Client: The target is the UPF0225 protein GJA_15 from Pseudomonadota, or possibly one domain of it.

Target sequence: MSTKTLPAACPCGGPAYASCCGPYVSGAAIAPTAETLMRSRYTAYTLRNETYLRTTWHPSTCPPDALFADEETVHWLGLEVKSALRLRQRKAESADQPEEINRDSVEFVARYKVNGRAQRLHEVSRFVREMGDGGLRWFYLDGSFPE

The starting minibinder has 94 residues: NKQLRKLRRAKRRLRRIFRRWERRGLKKGEKQWMYRLLVIQLFLSRSLIAKYKRKIRKSKGNKKEHRDNKRVLRLARRVKRFVKRLLRKLAKMQ

The two are predicted to dock like this:
Amino acid sequence: MSTKTLPAACPCGGPAYASCCGPYVSGAAIAPTAETLMRSRYTAYTLRNETYLRTTWHPSTCPPDALFADEETVHWLGLEVKSALRLRQRKAESADQPEEINRDSVEFVARYKVNGRAQRLHEVSRFVREMGDGGLRWFYLDGSFPE
Amino acid sequence: NKQLRKLRRAKRRLRRIFRRWERRGLKKGEKQWMYRLLVIQLFLSRSLIAKYKRKIRKSKGNKKEHRDNKRVLRLARRVKRFVKRLLRKLAKMQ
Repeated sequence: MSTKTLPAACPCGGPAYASCCGPYVSGAAIAPTAETLMRSRYTAYTLRNETYLRTTWHPSTCPPDALFADEETVHWLGLEVKSALRLRQRKAESADQPEEINRDSVEFVARYKVNGRAQRLHEVSRFVREMGDGGLRWFYLDGSFPE
Repeated sequence: NKQLRKLRRAKRRLRRIFRRWERRGLKKGEKQWMYRLLVIQLFLSRSLIAKYKRKIRKSKGNKKEHRDNKRVLRLARRVKRFVKRLLRKLAKMQ
């Protein structure tokens, strides 16, 4: 279901939408980290905000097709971000390479329902930070599905 | 039939995407999007199959409705098979 009404609570599991993902999804601010971008992109999926998803998708990997089907009904149940901080702490301990500050990964589980059946998306998403509209900013690059 | 129209649109979209995939491959970033699309369509198809099996049983006394319900079931099964084929192909890319 597509909705134009903004939620009070943030769909990503953070605080109120206006103080969590709202500034990023609206374009008022640029997501400062890969995790913040990943959370805001999840929120954009729940709001069916295709513009935000495309503007934060790296141009080299962004699909040309519409991201949402007309009759698609997805009921998002929640987001669990795996410990991205622990991965960054380990990288920082070995960080002699400046280019690593412009690359990051976020592991998460998103849960949703399609026609009453629960589904689970477990993904490790890669992000890159490059010059874009409004300055240096993070972009979603691609993902892998751990098994 | 409105449900038939929806299923035909879904199938055409999937075939267009598959033809592009055959021609130039699937970009790495398209994998997440494709997986989500296919999983959603798989569960929609499964739901329709179950629904229309019941509708076929209940429409035996209405010749037109019975025929229409069979057409929806047949198409939903074809879409499901196509989606499962694409999901297997996508899994091999990892």

What is the site like?

Consultant: It spans strands and loops of the target, mixing aromatic and aliphatic side chains with charged ones, many of them acidic. Every structure and binding effect I describe is a model's prediction, not an experimental measurement.

Client: The first step is the binder mutation R20Y, in helix 1. The start has no reliable placement on the target, so R20's contacts are unknown. Is R20Y predicted to let the binder engage the target more strongly?

Consultant: No, less strongly. The variant cannot be placed reliably either, so contacts offer no explanation. The start remains the running best.

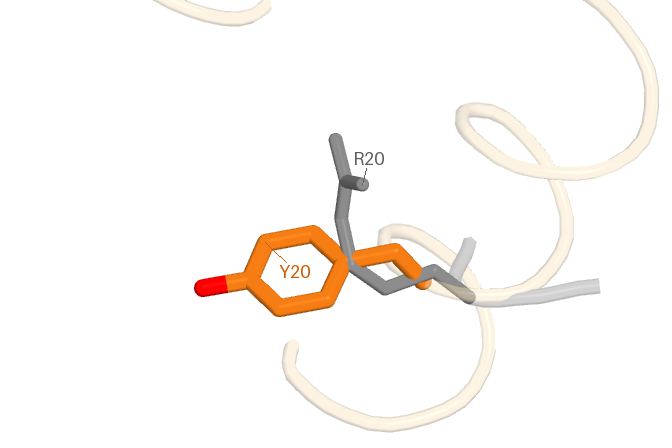
R20Y, with the old binder laid onto the new pose, the old side chain gray and the new one orange; target residues, blue in close-ups, are too distant to appear here. In every panel, a dashed line is a polar contact in that particular model; the text follows the consensus of the predictions, so the two can differ.

Client: How does R20N, replacing the same arginine, stack up against the running best on predicted binding?

Consultant: Behind it. The pose is still uncertain and the cause unclear, so the start stays.

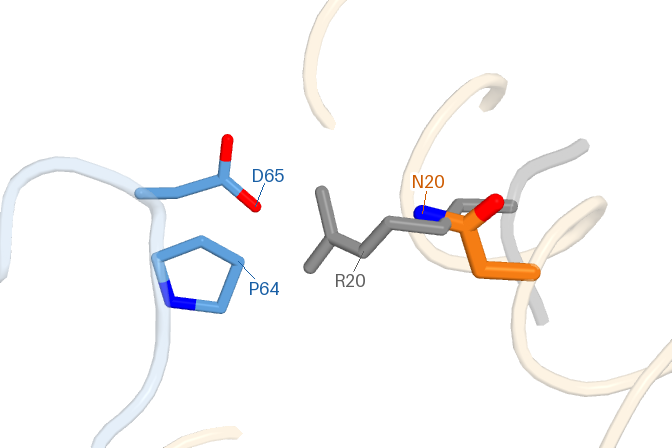
R20N, with target residues P64 and D65.

Client: Binder Q32, in helix 2, also has no known contacts. Evaluate Q32G as modelled: better binder, worse binder, or equivalent?

Consultant: Better binder, and the new running best. The complex now has a credible pose, with G32 grazing target G143 and F145. Glycine usually costs helix stability, but losing the side chain may let this helix come close to the target's strand.

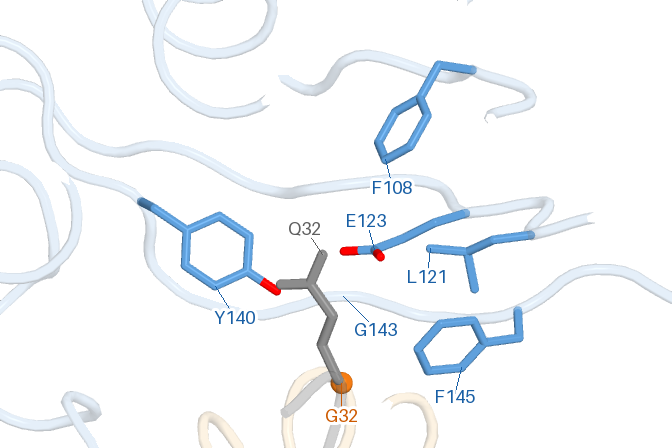
Q32G, with target residues including Y140, G143 and F145.

Client: Nearby, binder G29 lightly contacts target T61, L141 and D142. Should we expect stronger engagement from G29T?

Consultant: No, far weaker, and the pose becomes uncertain. Threonine's branched side chain probably crowds a spot where the helix lies close to the target. G29 stays.

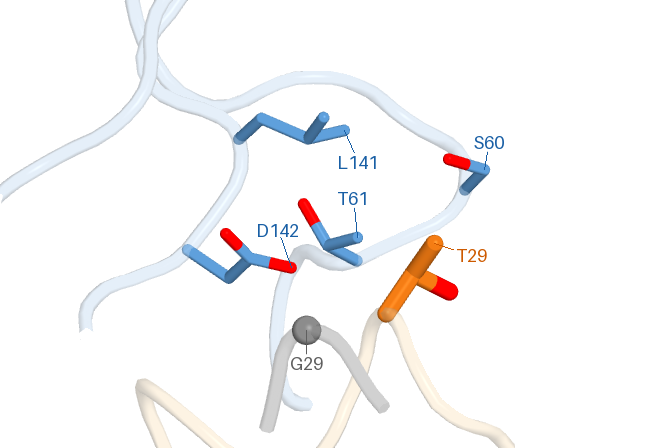
G29T, with target S60, T61, L141 and D142.

Client: Binder I17, in helix 1, rests against target D65. How does I17K compare with the running best on computed binding?

Consultant: Far behind it, with no dependable placement. Lysine beside aspartate sounds attractive, but isoleucine's compact nonpolar bulk may matter more here than a possible charge pair.

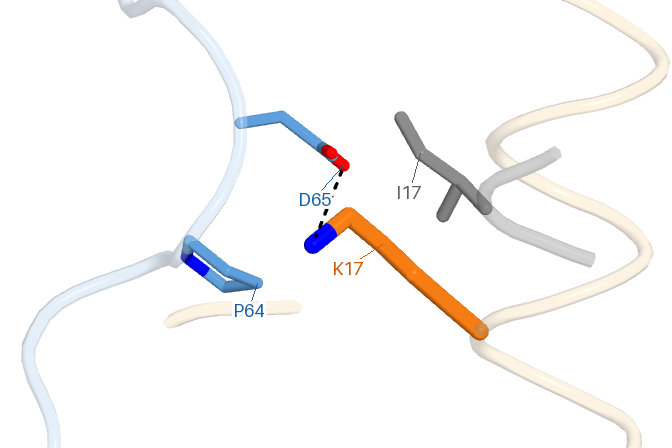
I17K, with target P64 and D65.

Client: Binder L44, in helix 2, leans on target V114. Is L44R predicted to be a better binder, a worse one, or equivalent?

Consultant: A much worse one, and its position on the target is unresolved. Despite the acidic target loop nearby, the contact with valine seems to call for a hydrophobic partner.

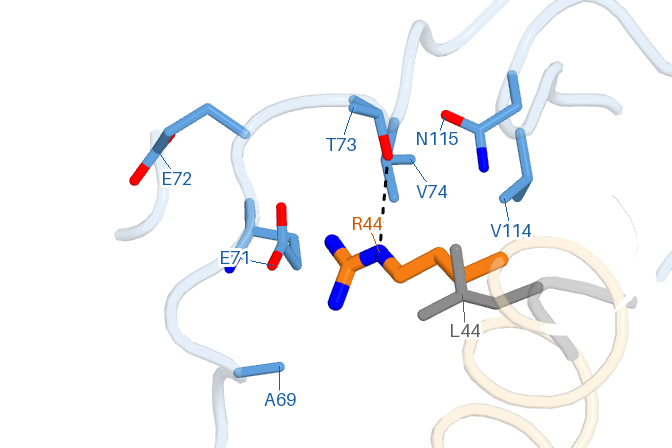
L44R, with target residues including E71, E72, V74 and V114.

Client: In the running best, which carries Q32G, binder R20 lies against target P64 and forms a salt bridge with target D65. Will R20N strengthen modelled engagement in this background?

Consultant: Yes, greatly, making Q32G/R20N the running best. N20 only skims target D65, but binder F43 gains packing against target V114, R117 and A118. Perhaps the shorter side chain lets the binder settle differently, bringing helix 2 against that strand. The same mutation hurt the start, so its benefit appears to depend on G32.

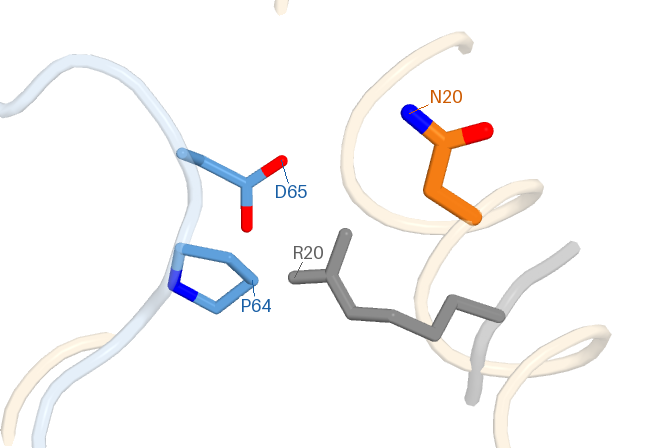
R20N in the Q32G background, with target P64 and D65.

Client: Binder Y35 sits against target F145. Where does Y35R stand against the running best on predicted binding?

Consultant: Far behind it. R35 still meets target F145, and binder N20 gains a hydrogen bond to target D65. However, binder I40 loses its packing with target W76 and Y112, as does binder F43 with target R117. The aromatic pairing may hold helix 2 at an angle that supports those distant contacts.

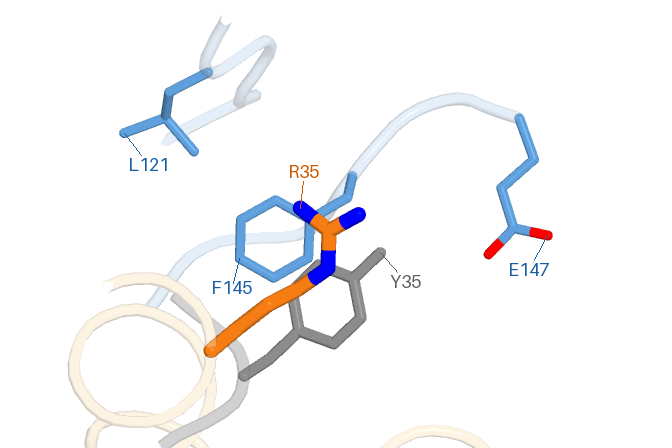
Y35R, with target L121, F145 and E147.

Client: Binder N20 has only that glancing contact with target D65. What is the prediction for N20F: better, worse, or equivalent?

Consultant: Far worse, without a trustworthy pose. A bulky ring may fit poorly beside the target's P64 and D65 loop. That agrees with tyrosine's result, although that came in a different background.

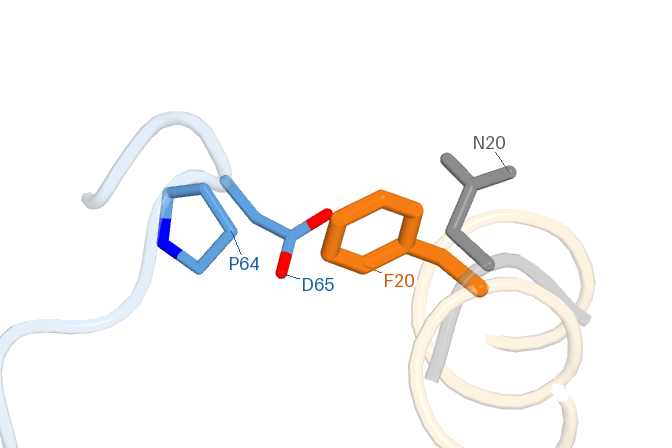
N20F, with the variant laid onto the earlier design's pose beside target P64 and D65.

Client: Binder W33 nestles among target W57, P63, D65 and L67. Is W33E expected to make the binder hold on more strongly?

Consultant: No, much less strongly, and no clear binding arrangement emerges. Glutamate gives up the broad indole surface and would bring a negative charge near target D65. Both probably hurt.

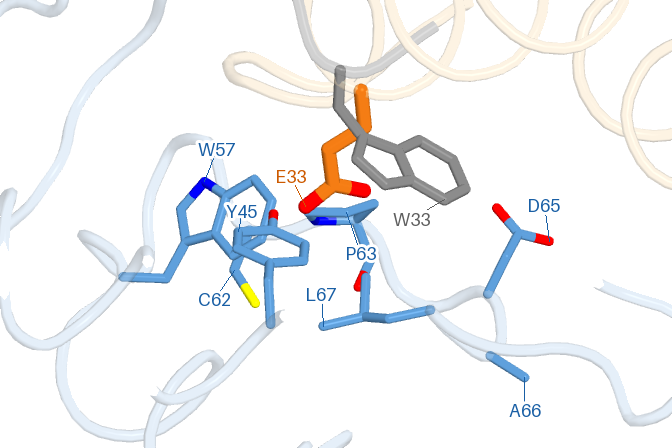
W33E, with the variant laid onto the earlier design's pose among target residues including W57, P63, D65 and L67.

Client: Binder I40 presses against target W76 and Y112. How does I40L stack up against the running best on modelled binding?

Consultant: Far behind it, and the binder can no longer be placed with confidence. Leucine matches isoleucine in size and is similarly hydrophobic, but branches one carbon farther out. That suggests these aromatic rings select for shape.

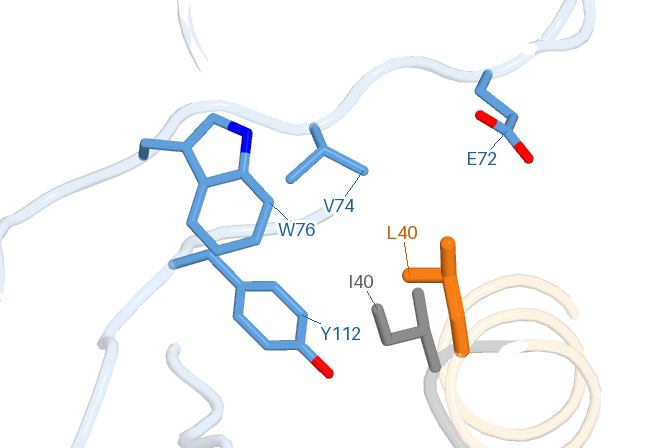
I40L, with target E72, V74, W76 and Y112.

Client: Back to binder L44, which contacts target V114. Evaluate L44I by the predictions: better binder, worse binder, or equivalent?

Consultant: Better binder, so L44I joins the running best. I44 keeps the contact with target V114, while binder S47 loses its contact with target R117, so contacts alone don't explain the gain. Taken with arginine's result, it suggests a hydrophobic position where isoleucine's shape fits better than leucine's.

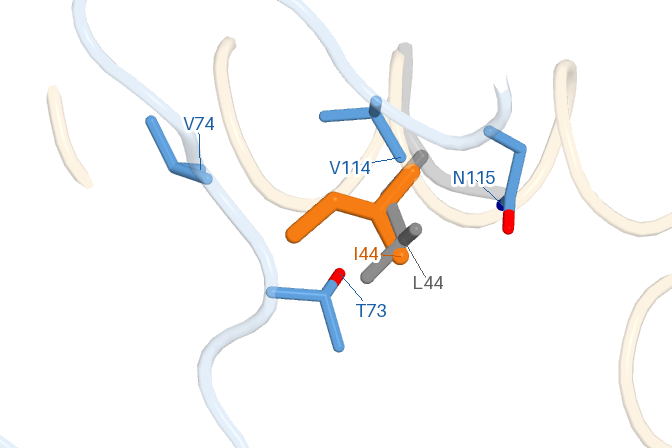
L44I, with target T73, V74, V114 and N115.

Client: Binder R36 hydrogen-bonds to the target's Y45 and Y140, lies along its L121 and F145, and forms a salt bridge with its E123. Will R36F give stronger predicted engagement?

Consultant: No, far weaker, with the pose left in doubt. Phenylalanine offers nonpolar surface but cannot replace the hydrogen bonds or the charge pair. Arginine likely suits this spot because it supplies all of these.

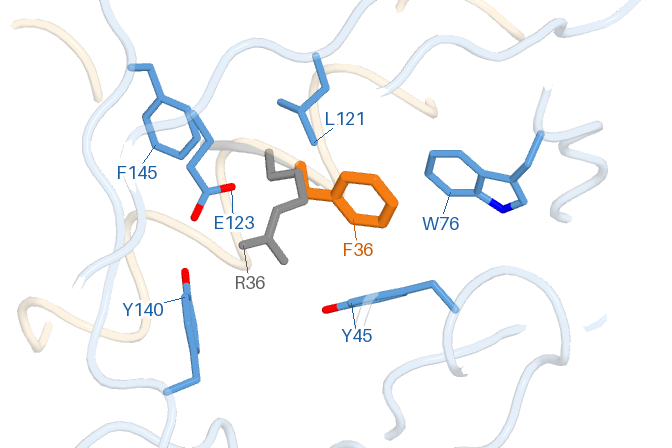
R36F, with target residues including Y45, L121, E123, Y140 and F145.

Client: Binder E30 just brushes target T61. How does E30D fare against the running best on computed binding?

Consultant: Roughly level, so E30 stays. D30 makes faint contact with target T61 and P63. Binder R13 gains a hydrogen bond to the backbone of target L67, while the backbone of binder G32 loses one to target D142. These may offset each other, and either acid seems acceptable at this edge.

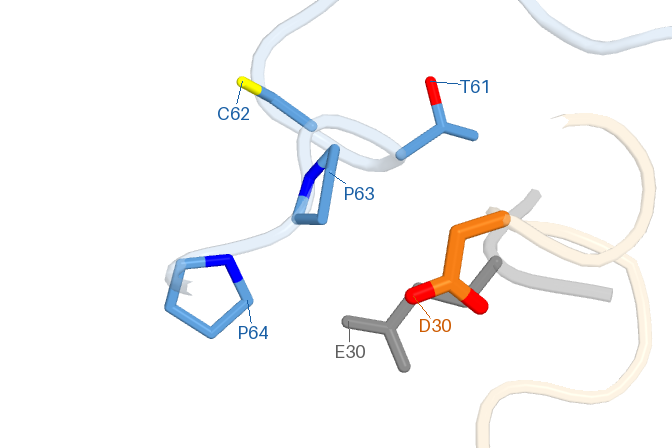
E30D, with target T61, C62, P63 and P64.

Client: Binder K6, in helix 1, rests on target E71. As modelled, is K6R better, worse, or equivalent?

Consultant: Equivalent, and it is not carried forward. R6 meets the same glutamate, so either long, positive side chain seems to serve.

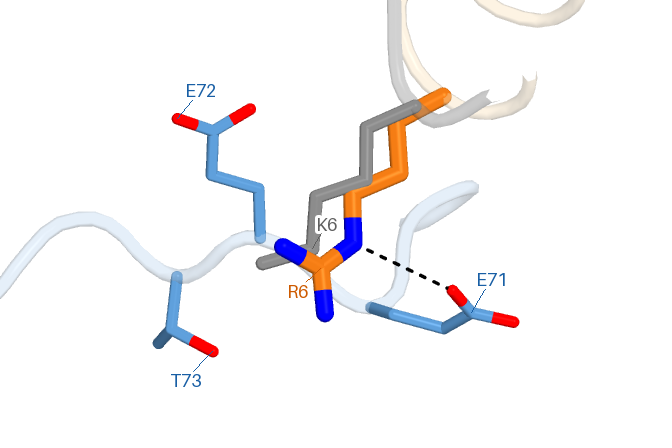
K6R, with target E71, E72 and T73.

Client: Which design is best overall?

Consultant: R20N/Q32G/L44I, which has a confidently modelled interface and is predicted to bind far better than the start.

Its sequence: NKQLRKLRRAKRRLRRIFRNWERRGLKKGEKGWMYRLLVIQLFISRSLIAKYKRKIRKSKGNKKEHRDNKRVLRLARRVKRFVKRLLRKLAKMQ

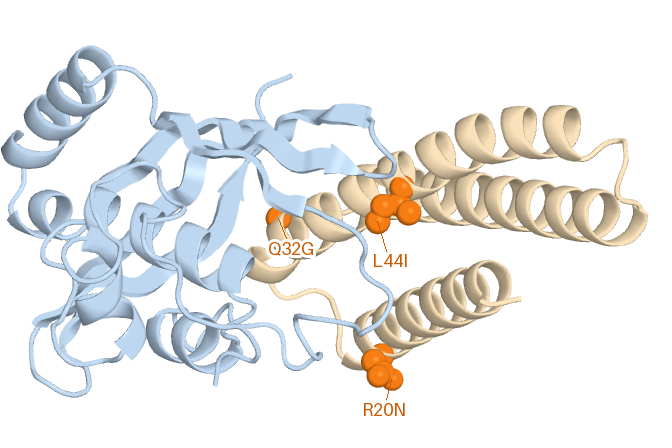
The whole final complex, with the target pale blue, the binder pale orange and the R20N/Q32G/L44I changes as orange spheres.

Client: What does this target want from a binder?

Consultant: The predictions favor an interface carried mainly by binder helix 2. They prefer glycine at 29 and 32 for a close approach, tryptophan at 33 against the target's loops, and tyrosine at 35 against target F145. Arginine at 36 reaches target Y45, E123 and Y140, while isoleucines at 40 and 44 meet target Y112 and V114, respectively. Binder F43 also packs broadly there, though no step changes it.

On binder helix 1, they favor isoleucine at 17 and, once G32 is present, asparagine at 20. Lysine and arginine do about equally well at binder position 6, as do glutamate and aspartate at 30 in helix 2.

In the binder, the predictions argue against added bulk at 29 or 32, aromatic rings at 20 or 36, and the charged replacements tried at 17, 33, 35 and 44. They also warn against treating leucine and isoleucine as interchangeable, since isoleucine comes out ahead at both 40 and 44.